# Side-chain changes in a minibinder against a Rieske domain-containing protein

The site on this Rieske domain-containing protein poses a problem of mixed chemistry. Its strands expose leucine and phenylalanine side chains among charged and polar groups, so a binder must shield nonpolar surface from water while leaving the polar neighbours with suitable partners.

Target sequence: MNELEIDLGSLDDFTTFPTEVTLELTPYWLVRTSEGGFRLLMAICPHAGGEIRPLNDVLFCPLHFWTFDAETGICLNDSDECLVQRKVSVRDNHLYAAGSID

Starting binder, 71 residues: SPSVEEMREIAKIRASEPMKRLPELRPYLDEFLDHFSEIYKNDPDRGPIALEKILGNLKFLIDTVLERRNQ

Modelled complex:
């Protein structure tokens, strides 16, 4: 079932971005995309598991200072690396996270 | 242990004008520097290689953030 989704709540409650969202004990950064959509970027670095932190228009890991694009999750230091992410859809003014990781 | 040149590079980054403009990074750099000497004690052969890469990544992060602020 491609439609198993997790209700993140009313869009009206998300006033700042990026904002941290925890799903199934895993932290994510909820980000807004330039096309008006949303994405959850896992707040765990694929390199050594450090905690991803926001800084202006990027995300970074403080263990080895990898830099990630805050919209795409792609590592800017090494484009073959990317933050694990979940798709987010808007329906009836609520945000829904996909039930599976991309 | 880090070489004199590596310690100079660390001090240069720490005191740099970009670091003054990005105060949010200072606690993370301080924490890294506090723990890095322990990494050298535990694995001295890999310390210099890791330090060079990490300082390069830090410079890249700083440059990226400051460039995006100008857009």
């Amino acid at each position: 079932m491609n439609e198993l989704e997790i209700d993140l709540g009313s869009l009206d409650d998300f006033t700042t971005f990026p904002t941290e969202v925890t799903l199934e004990l895993t932290p994510y950064w909820l980000v807004r995309t330039s096309e008006g959509g949303f994405r959850l970027l896992m707040a765990i670095c694929p390199h050594a598991g450090g905690e991803i932190r926001p800084l202006n228009d990027v995300l970074f890991c403080p263990l080895h200072f990898w830099t990630f694009d805050a919209e795409t999750g792609i590592c800017l230091n090494d484009s073959d690396e990317c933050l694990v992410q979940r798709k987010v859809s808007v329906r009836d003014n609520h945000l829904y996270a996909a039930g599976s990781i991309d | 242990s880090p070489s004199v040149e590596e310690m100079r590079e660390i001090a240069k980054i720490r005191a740099s004008e970009p670091m003054k403009r990005l105060p949010e990074l200072r606690p993370y750099l301080d924490e890294f520097l506090d723990h890095f000497s322990e990494i050298y004690k535990n694995d001295p052969d890999r310390g210099p290689i890791a330090l060079e890469k990490i300082l390069g990544n830090l410079k890249f992060l700083i440059d990226t953030v400051l460039e995006r602020r100008n857009q």

Initially, helices 2 and 3 of the binder cover target Leu55, Phe60 and Phe65, and helix 3 adds hydrogen bonds and a salt bridge. Each trial is compared with the baseline, the best design up to that point. All structures and effects come from computational prediction, and none is measured in a laboratory.

## Trial 1: P2I

Binder Pro2 lies in the N-terminal loop and has no persistent contact with the target. With isoleucine there, the design ranks about the same, and the baseline stands. Ile2 also finds no partner, which probably explains the indifference.

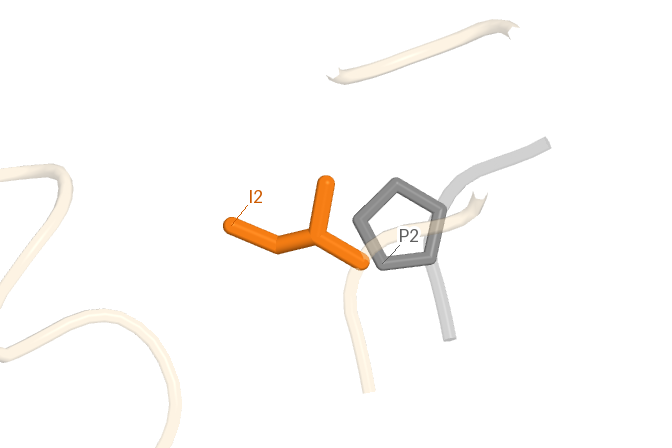
P2I, with no target residue near enough to draw; close-ups show the old side chain in gray, the new in orange and target residues in blue. In every panel, a dashed line is a polar contact in that particular model; the text follows the consensus of the predictions, so the two can differ.

## Trial 2: P2I, E24D and I39E

P2I now accompanies two changes in helix 2, where binder Glu24 rests against target Leu55 and Ile39 has no regular partner. The combination is predicted to improve binding, and all three changes enter the baseline.

Glu39 forms a hydrogen bond with target His64, while Asp24 loses touch with Leu55 and Ile2 stays unengaged. Binder Pro23 and Leu29 now reach target Leu55 and Phe65, respectively. A carboxylate suits a histidine ring that can donate a hydrogen bond, but the gain cannot be assigned to any one change.

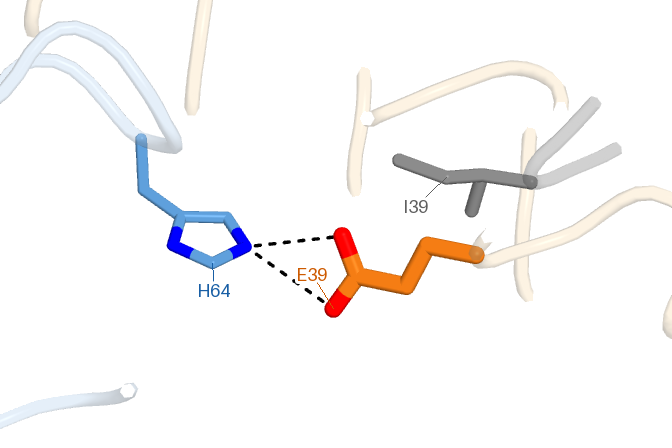
I39E beside target His64, with the old binder overlaid on the new pose.

## Trial 3: E31R, T64R and V65A

Binder Glu31, in helix 2, forms a salt bridge with target Arg53 and touches Pro62. In helix 3, Thr64 grazes target Val58, and Val65 sits against target Leu55 and Asn56. The triple change ranks far lower and is discarded.

No reliable bound arrangement emerges, so new contacts cannot be described. Charge repulsion near target Arg53, crowding by binder Arg64 and reduced nonpolar cover from Ala65 are all possible causes.

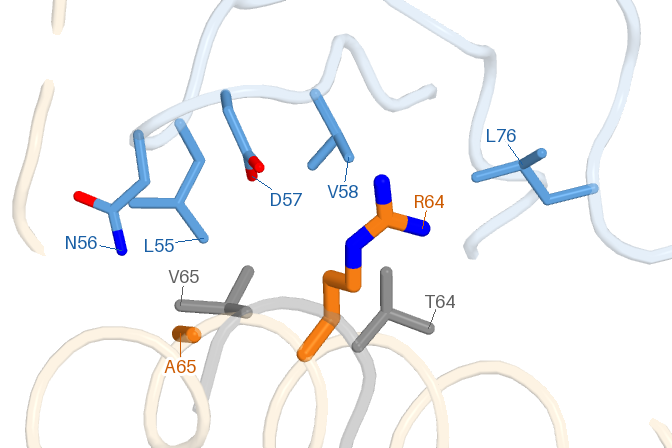
V65A and T64R with target Leu55, Asn56, Asp57, Val58 and Leu76.

## Trial 4: I49V

This change trims binder Ile49, a helix 3 residue without sustained target contact. Predicted affinity is essentially unchanged, and isoleucine stays. Val49 likewise lies outside the interface, where one carbon fewer seems to matter little.

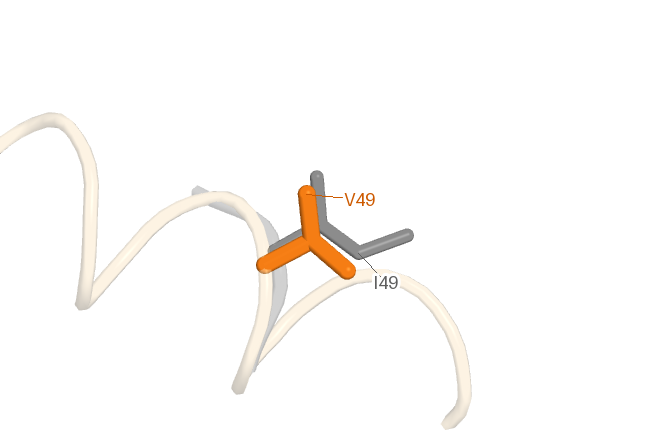
I49V, with no target residue close enough to show.

## Trial 5: I54T

Binder Ile54, in helix 3, lies against target His64. Threonine is predicted to impair binding severely and is not adopted.

Thr54 still touches target His64 and also meets Phe65, so the contacts alone do not explain the drop. Threonine keeps the branched shape but is smaller and carries a hydroxyl, which may be costly to bury against these rings.

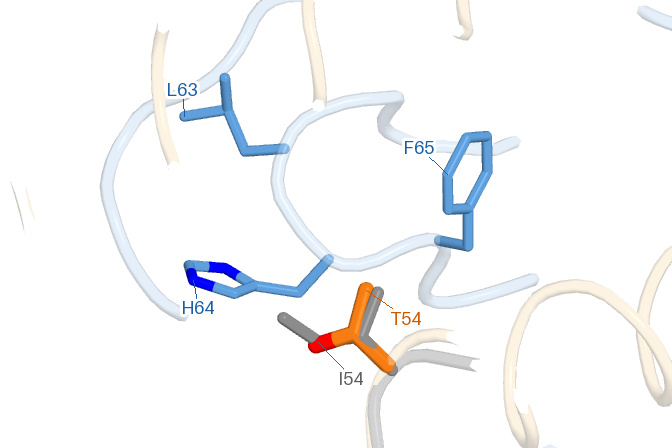
I54T with target Leu63, His64 and Phe65.

## Trial 6: F60N

The binder's Phe60, in helix 3, spans target Thr67, Leu76 and Asn77. Replacing it with asparagine leaves the ranking about level, so the baseline is retained.

Asn60 only brushes target Asn77, but binder Asn57 gains a hydrogen bond to that residue. Either this bond offsets the lost ring, or the ring contributes little.

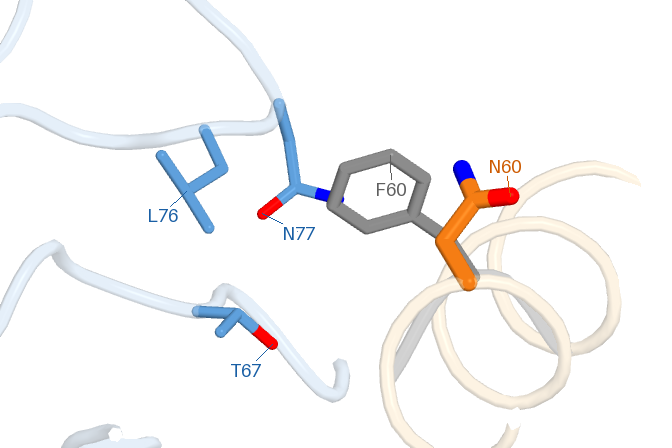
F60N with target Thr67, Leu76 and Asn77.

## Trial 7: R26Y

Binder Arg26 sits in helix 2 with no lasting target contact. Tyrosine is favored by the calculation, and R26Y joins the baseline.

Tyr26 does not engage the target either. Instead, binder Leu25 gains contact with target Phe60, while binder Pro23 and Leu61 leave target Leu55 and binder Leu29 leaves target Phe65. The benefit is presumably indirect, perhaps through the way helix 2 settles on the site.

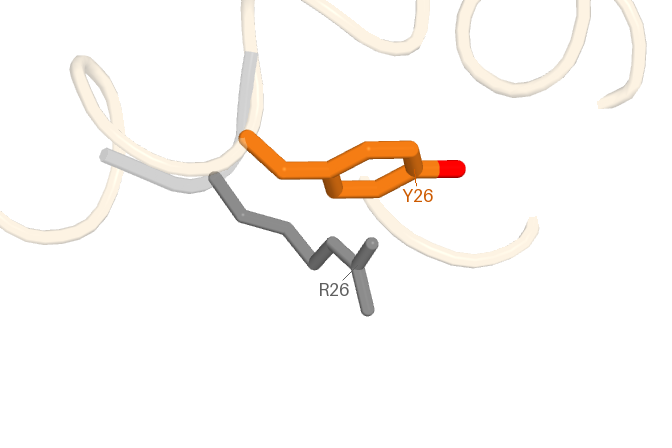
R26Y, with no target residue within drawing range.

## Trial 8: E39L

Binder Glu39, in helix 2, is hydrogen-bonded to target His64. Predicted affinity is lower with leucine, so glutamate remains.

Leu39 has no stable partner, and binder Glu31 loses contact with target Pro62. A leucine side chain cannot form hydrogen bonds, and in this setting nothing appears to replace the lost one.

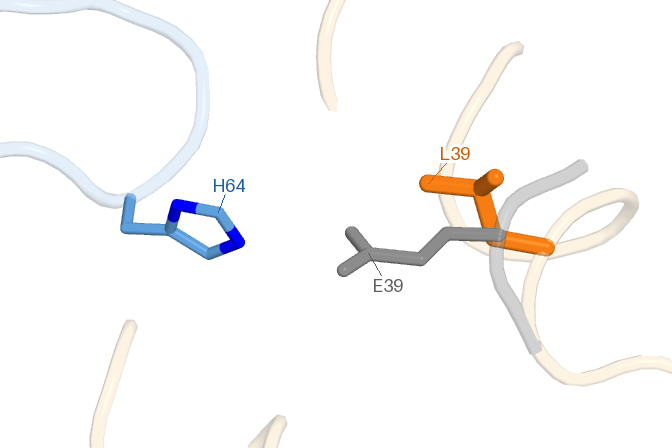
E39L beside target His64.

## Trial 9: P18V

Binder Pro18 lies in helix 1 and makes no consistent contact with the target. The valine variant ranks higher and becomes the baseline.

Val18 stays off the interface, but binder Met19 now meets target Phe65, and binder Asp24 meets target Leu55. Proline restricts the backbone and lacks an amide hydrogen, so its removal may let the helix adjust and bring its neighbours into contact.

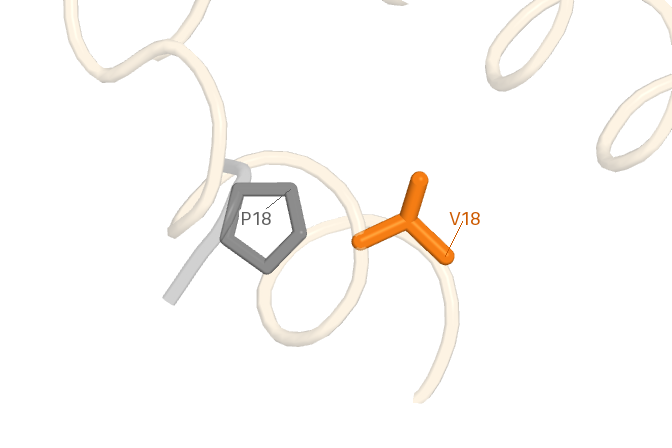
P18V, with the old binder overlaid on the new pose and no target residue near enough to draw.

## Trial 10: L25W, F32A and L58I

Binder Leu25, in helix 2, covers target Leu55 and Phe60. Binder Phe32 in helix 2 and Leu58 in helix 3 both adjoin target Phe65. Together, the changes are strongly disfavored by the calculation, and none is kept.

All the new side chains touch target Phe65, but binder Met19 and Ile54 lose it, and binder Asp24 loses target Leu55. Redistributing bulk probably spoils the nonpolar fit, although the individual effects cannot be separated.

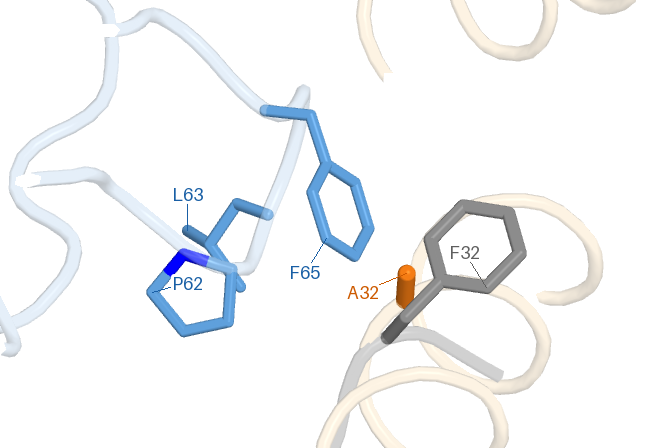
F32A with target Pro62, Leu63 and Phe65.

## Trial 11: L25Q

Here binder Leu25, which contacts target Leu55 and Phe60, changes alone. Glutamine is predicted to impair binding, and leucine is retained.

Gln25 holds no contact, binder Asp24 leaves target Leu55, and binder Tyr26 comes against target Phe60 and Phe65. A polar amide is probably a poor cover for this hydrocarbon patch, and the tyrosine contacts do not appear to compensate.

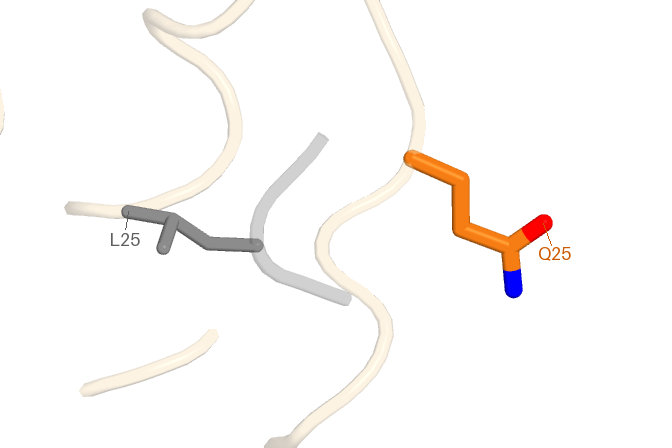
L25Q, with the old binder overlaid on the new pose and no target residue close enough to show.

## Trial 12: L61M

Binder Leu61, in helix 3, touches target Phe60 and Thr67. The calculation has no clear preference for methionine, and the baseline stands.

Met61 keeps those partners and adds target Leu55, as does binder Leu22. Meanwhile, binder Phe60 loses target Thr67 and binder Val65 loses target Leu55. The flexible chain seems to redistribute the packing without net benefit.

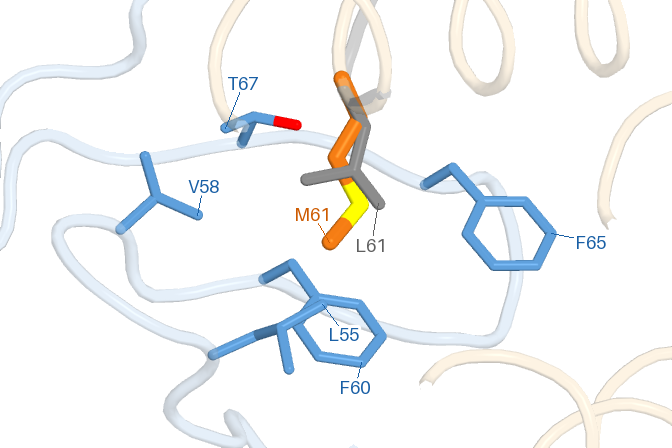
L61M with target Leu55, Val58, Phe60, Phe65 and Thr67.

## Trial 13: E39L

This change recurs on a baseline that now includes P18V, with binder Glu39 still hydrogen-bonded to target His64. Predicted affinity is about the same this time, and Glu39 stays.

Leu39 only skims His64, but binder His35 now lies against that target ring and forms a hydrogen bond to it. This substitute partner may explain the difference from trial 8.

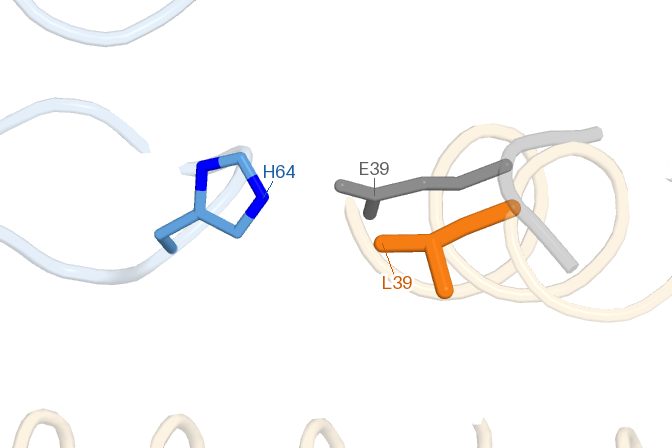
E39L with target His64 alongside.

## Trial 14: L25F

An aromatic ring replaces binder Leu25 over target Leu55 and Phe60. The variant ranks roughly level with the baseline and is not carried forward. Phe25 preserves the same contacts. Taken with the glutamine result, this suggests that the position needs nonpolar character but allows some latitude in shape.

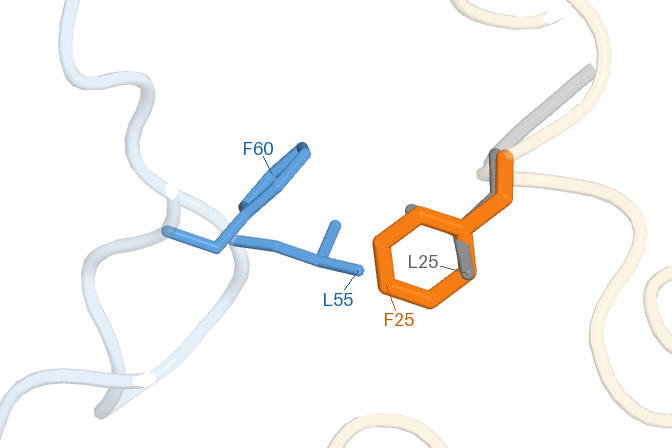
L25F with target Leu55 and Phe60.

## Trial 15: L22M, Y28T and I54Q

Binder Leu22, in the loop before helix 2, lightly touches target Leu55. Tyr28, in helix 2, lies across target Arg53, Phe60 and Pro62, while Ile54, in helix 3, meets target His64 and Phe65. Predicted affinity is far lower, and the set is dropped.

Met22 reaches target Arg53, Leu55 and Phe60, but Thr28 disengages and Gln54 keeps only target His64. Binder Leu25 trades target Leu55 for Pro62, and binder Leu61 gains Leu55, while binder Met19 and Asp24 lose their contacts. A polar residue at position 54 echoes trial 5, though losing the tyrosine ring could matter as much.

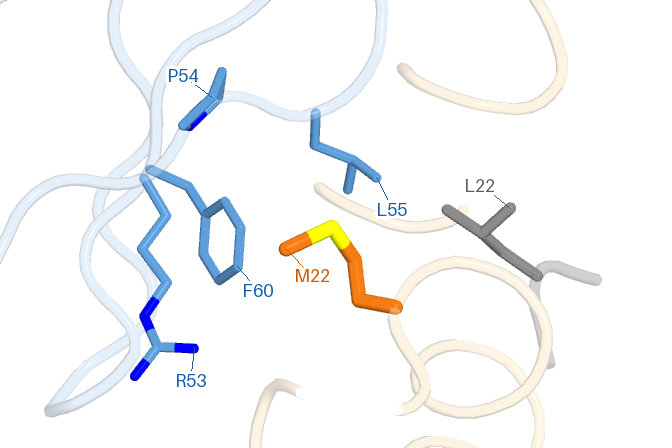
L22M with target Arg53, Pro54, Leu55 and Phe60, with the old binder overlaid on the new pose.

## Trial 16: R69K

Binder Arg69, near the end of helix 3, forms a hydrogen bond with target Asn56. Lysine has little effect on predicted binding, and arginine remains. Lys69 makes only glancing contact with Asn56, suggesting that this peripheral bond is worth little, perhaps because water competes for it.

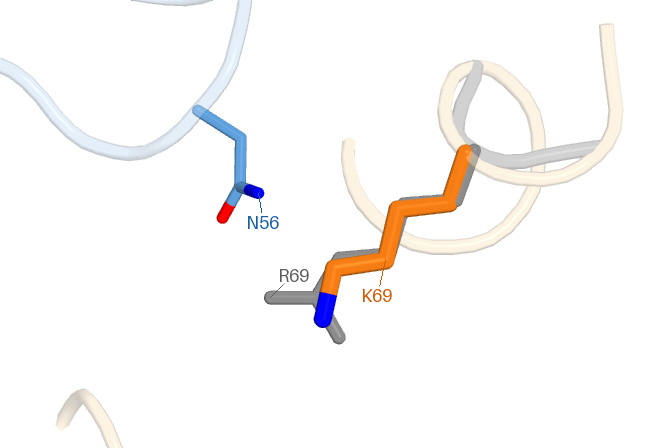
R69K beside target Asn56.

## Trial 17: T64I

Binder Thr64, in helix 3, has marginal contact with target Val58 and Leu76. Isoleucine is neither favored nor disfavored, leaving the baseline in place. Ile64 settles against target Leu76, but binder Phe60 loses target Thr67, so the gain and loss may cancel.

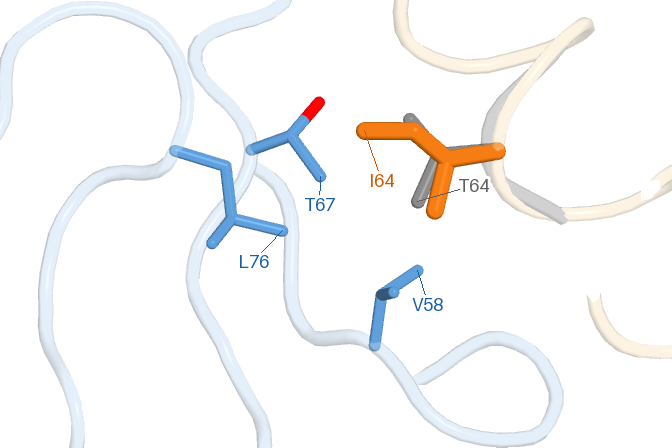
T64I with target Val58, Thr67 and Leu76.

## Trial 18: E31W

Binder Glu31, in helix 2, pairs with the charge of target Arg53 and contacts Pro62. The tryptophan variant ranks about equally and is not adopted.

Trp31 lies against target Glu51, Arg53 and Pro62. Its broad ring may make up for the missing salt bridge, and a negative charge appears dispensable here.

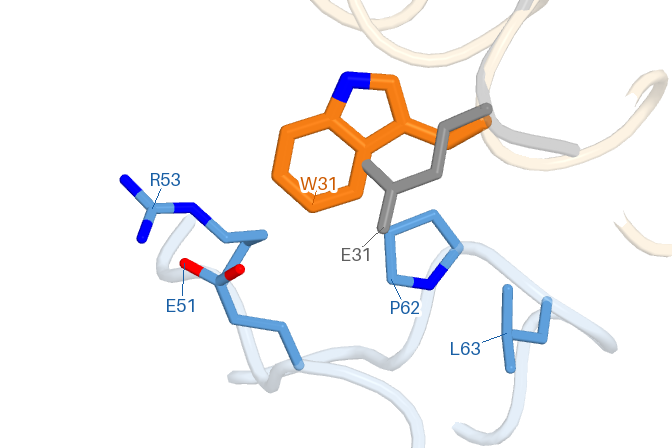
E31W with target Glu51, Arg53, Pro62 and Leu63.

## Final design: P2I, P18V, E24D, R26Y and I39E

The best design overall is the baseline established in trial 9. It ranks far higher than the starting binder, and its interface is predicted with confidence.

Final sequence: SISVEEMREIAKIRASEVMKRLPDLYPYLDEFLDHFSEEYKNDPDRGPIALEKILGNLKFLIDTVLERRNQ

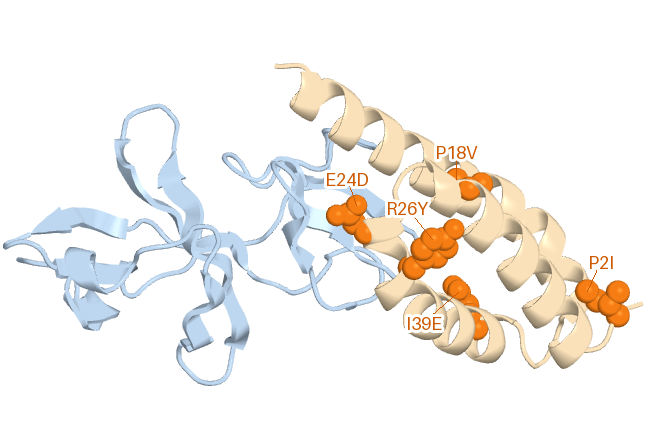
The whole final complex, with the target in pale blue, the binder in pale orange and side chains that differ from the start as orange spheres.

## What the target wants from a binder

The predictions favor close nonpolar cover over target Leu55, Phe60 and Phe65, supplied by binder Met19, Leu25, Tyr28, Phe32, Ile54, Leu58, Leu61 and Val65. Single changes give the clearest guidance: isoleucine at 54, leucine or phenylalanine at 25, and leucine or methionine at 61. Support for keeping rings at 28 and 32 and valine at 65 is weaker, because these change only in combinations.

Around this patch, the predictions appear to favor a hydrogen-bond partner for target His64, whether binder Glu39 or His35. Binder Asn57 and Arg68 bond to the target backbone, and Arg68 also pairs with target Asp69, but neither binder position is tested. Binder positions 31, 60, 64 and 69 tolerate tryptophan, asparagine, isoleucine and lysine, respectively. Val18 and Tyr26 are favored without steadily touching the target, so the binder's supporting positions deserve attention too.

The calculation argues against polar side chains at binder positions 25 and 54, and against sets of changes that shrink the residues covering the nonpolar patch while adding bulk or positive charge nearby.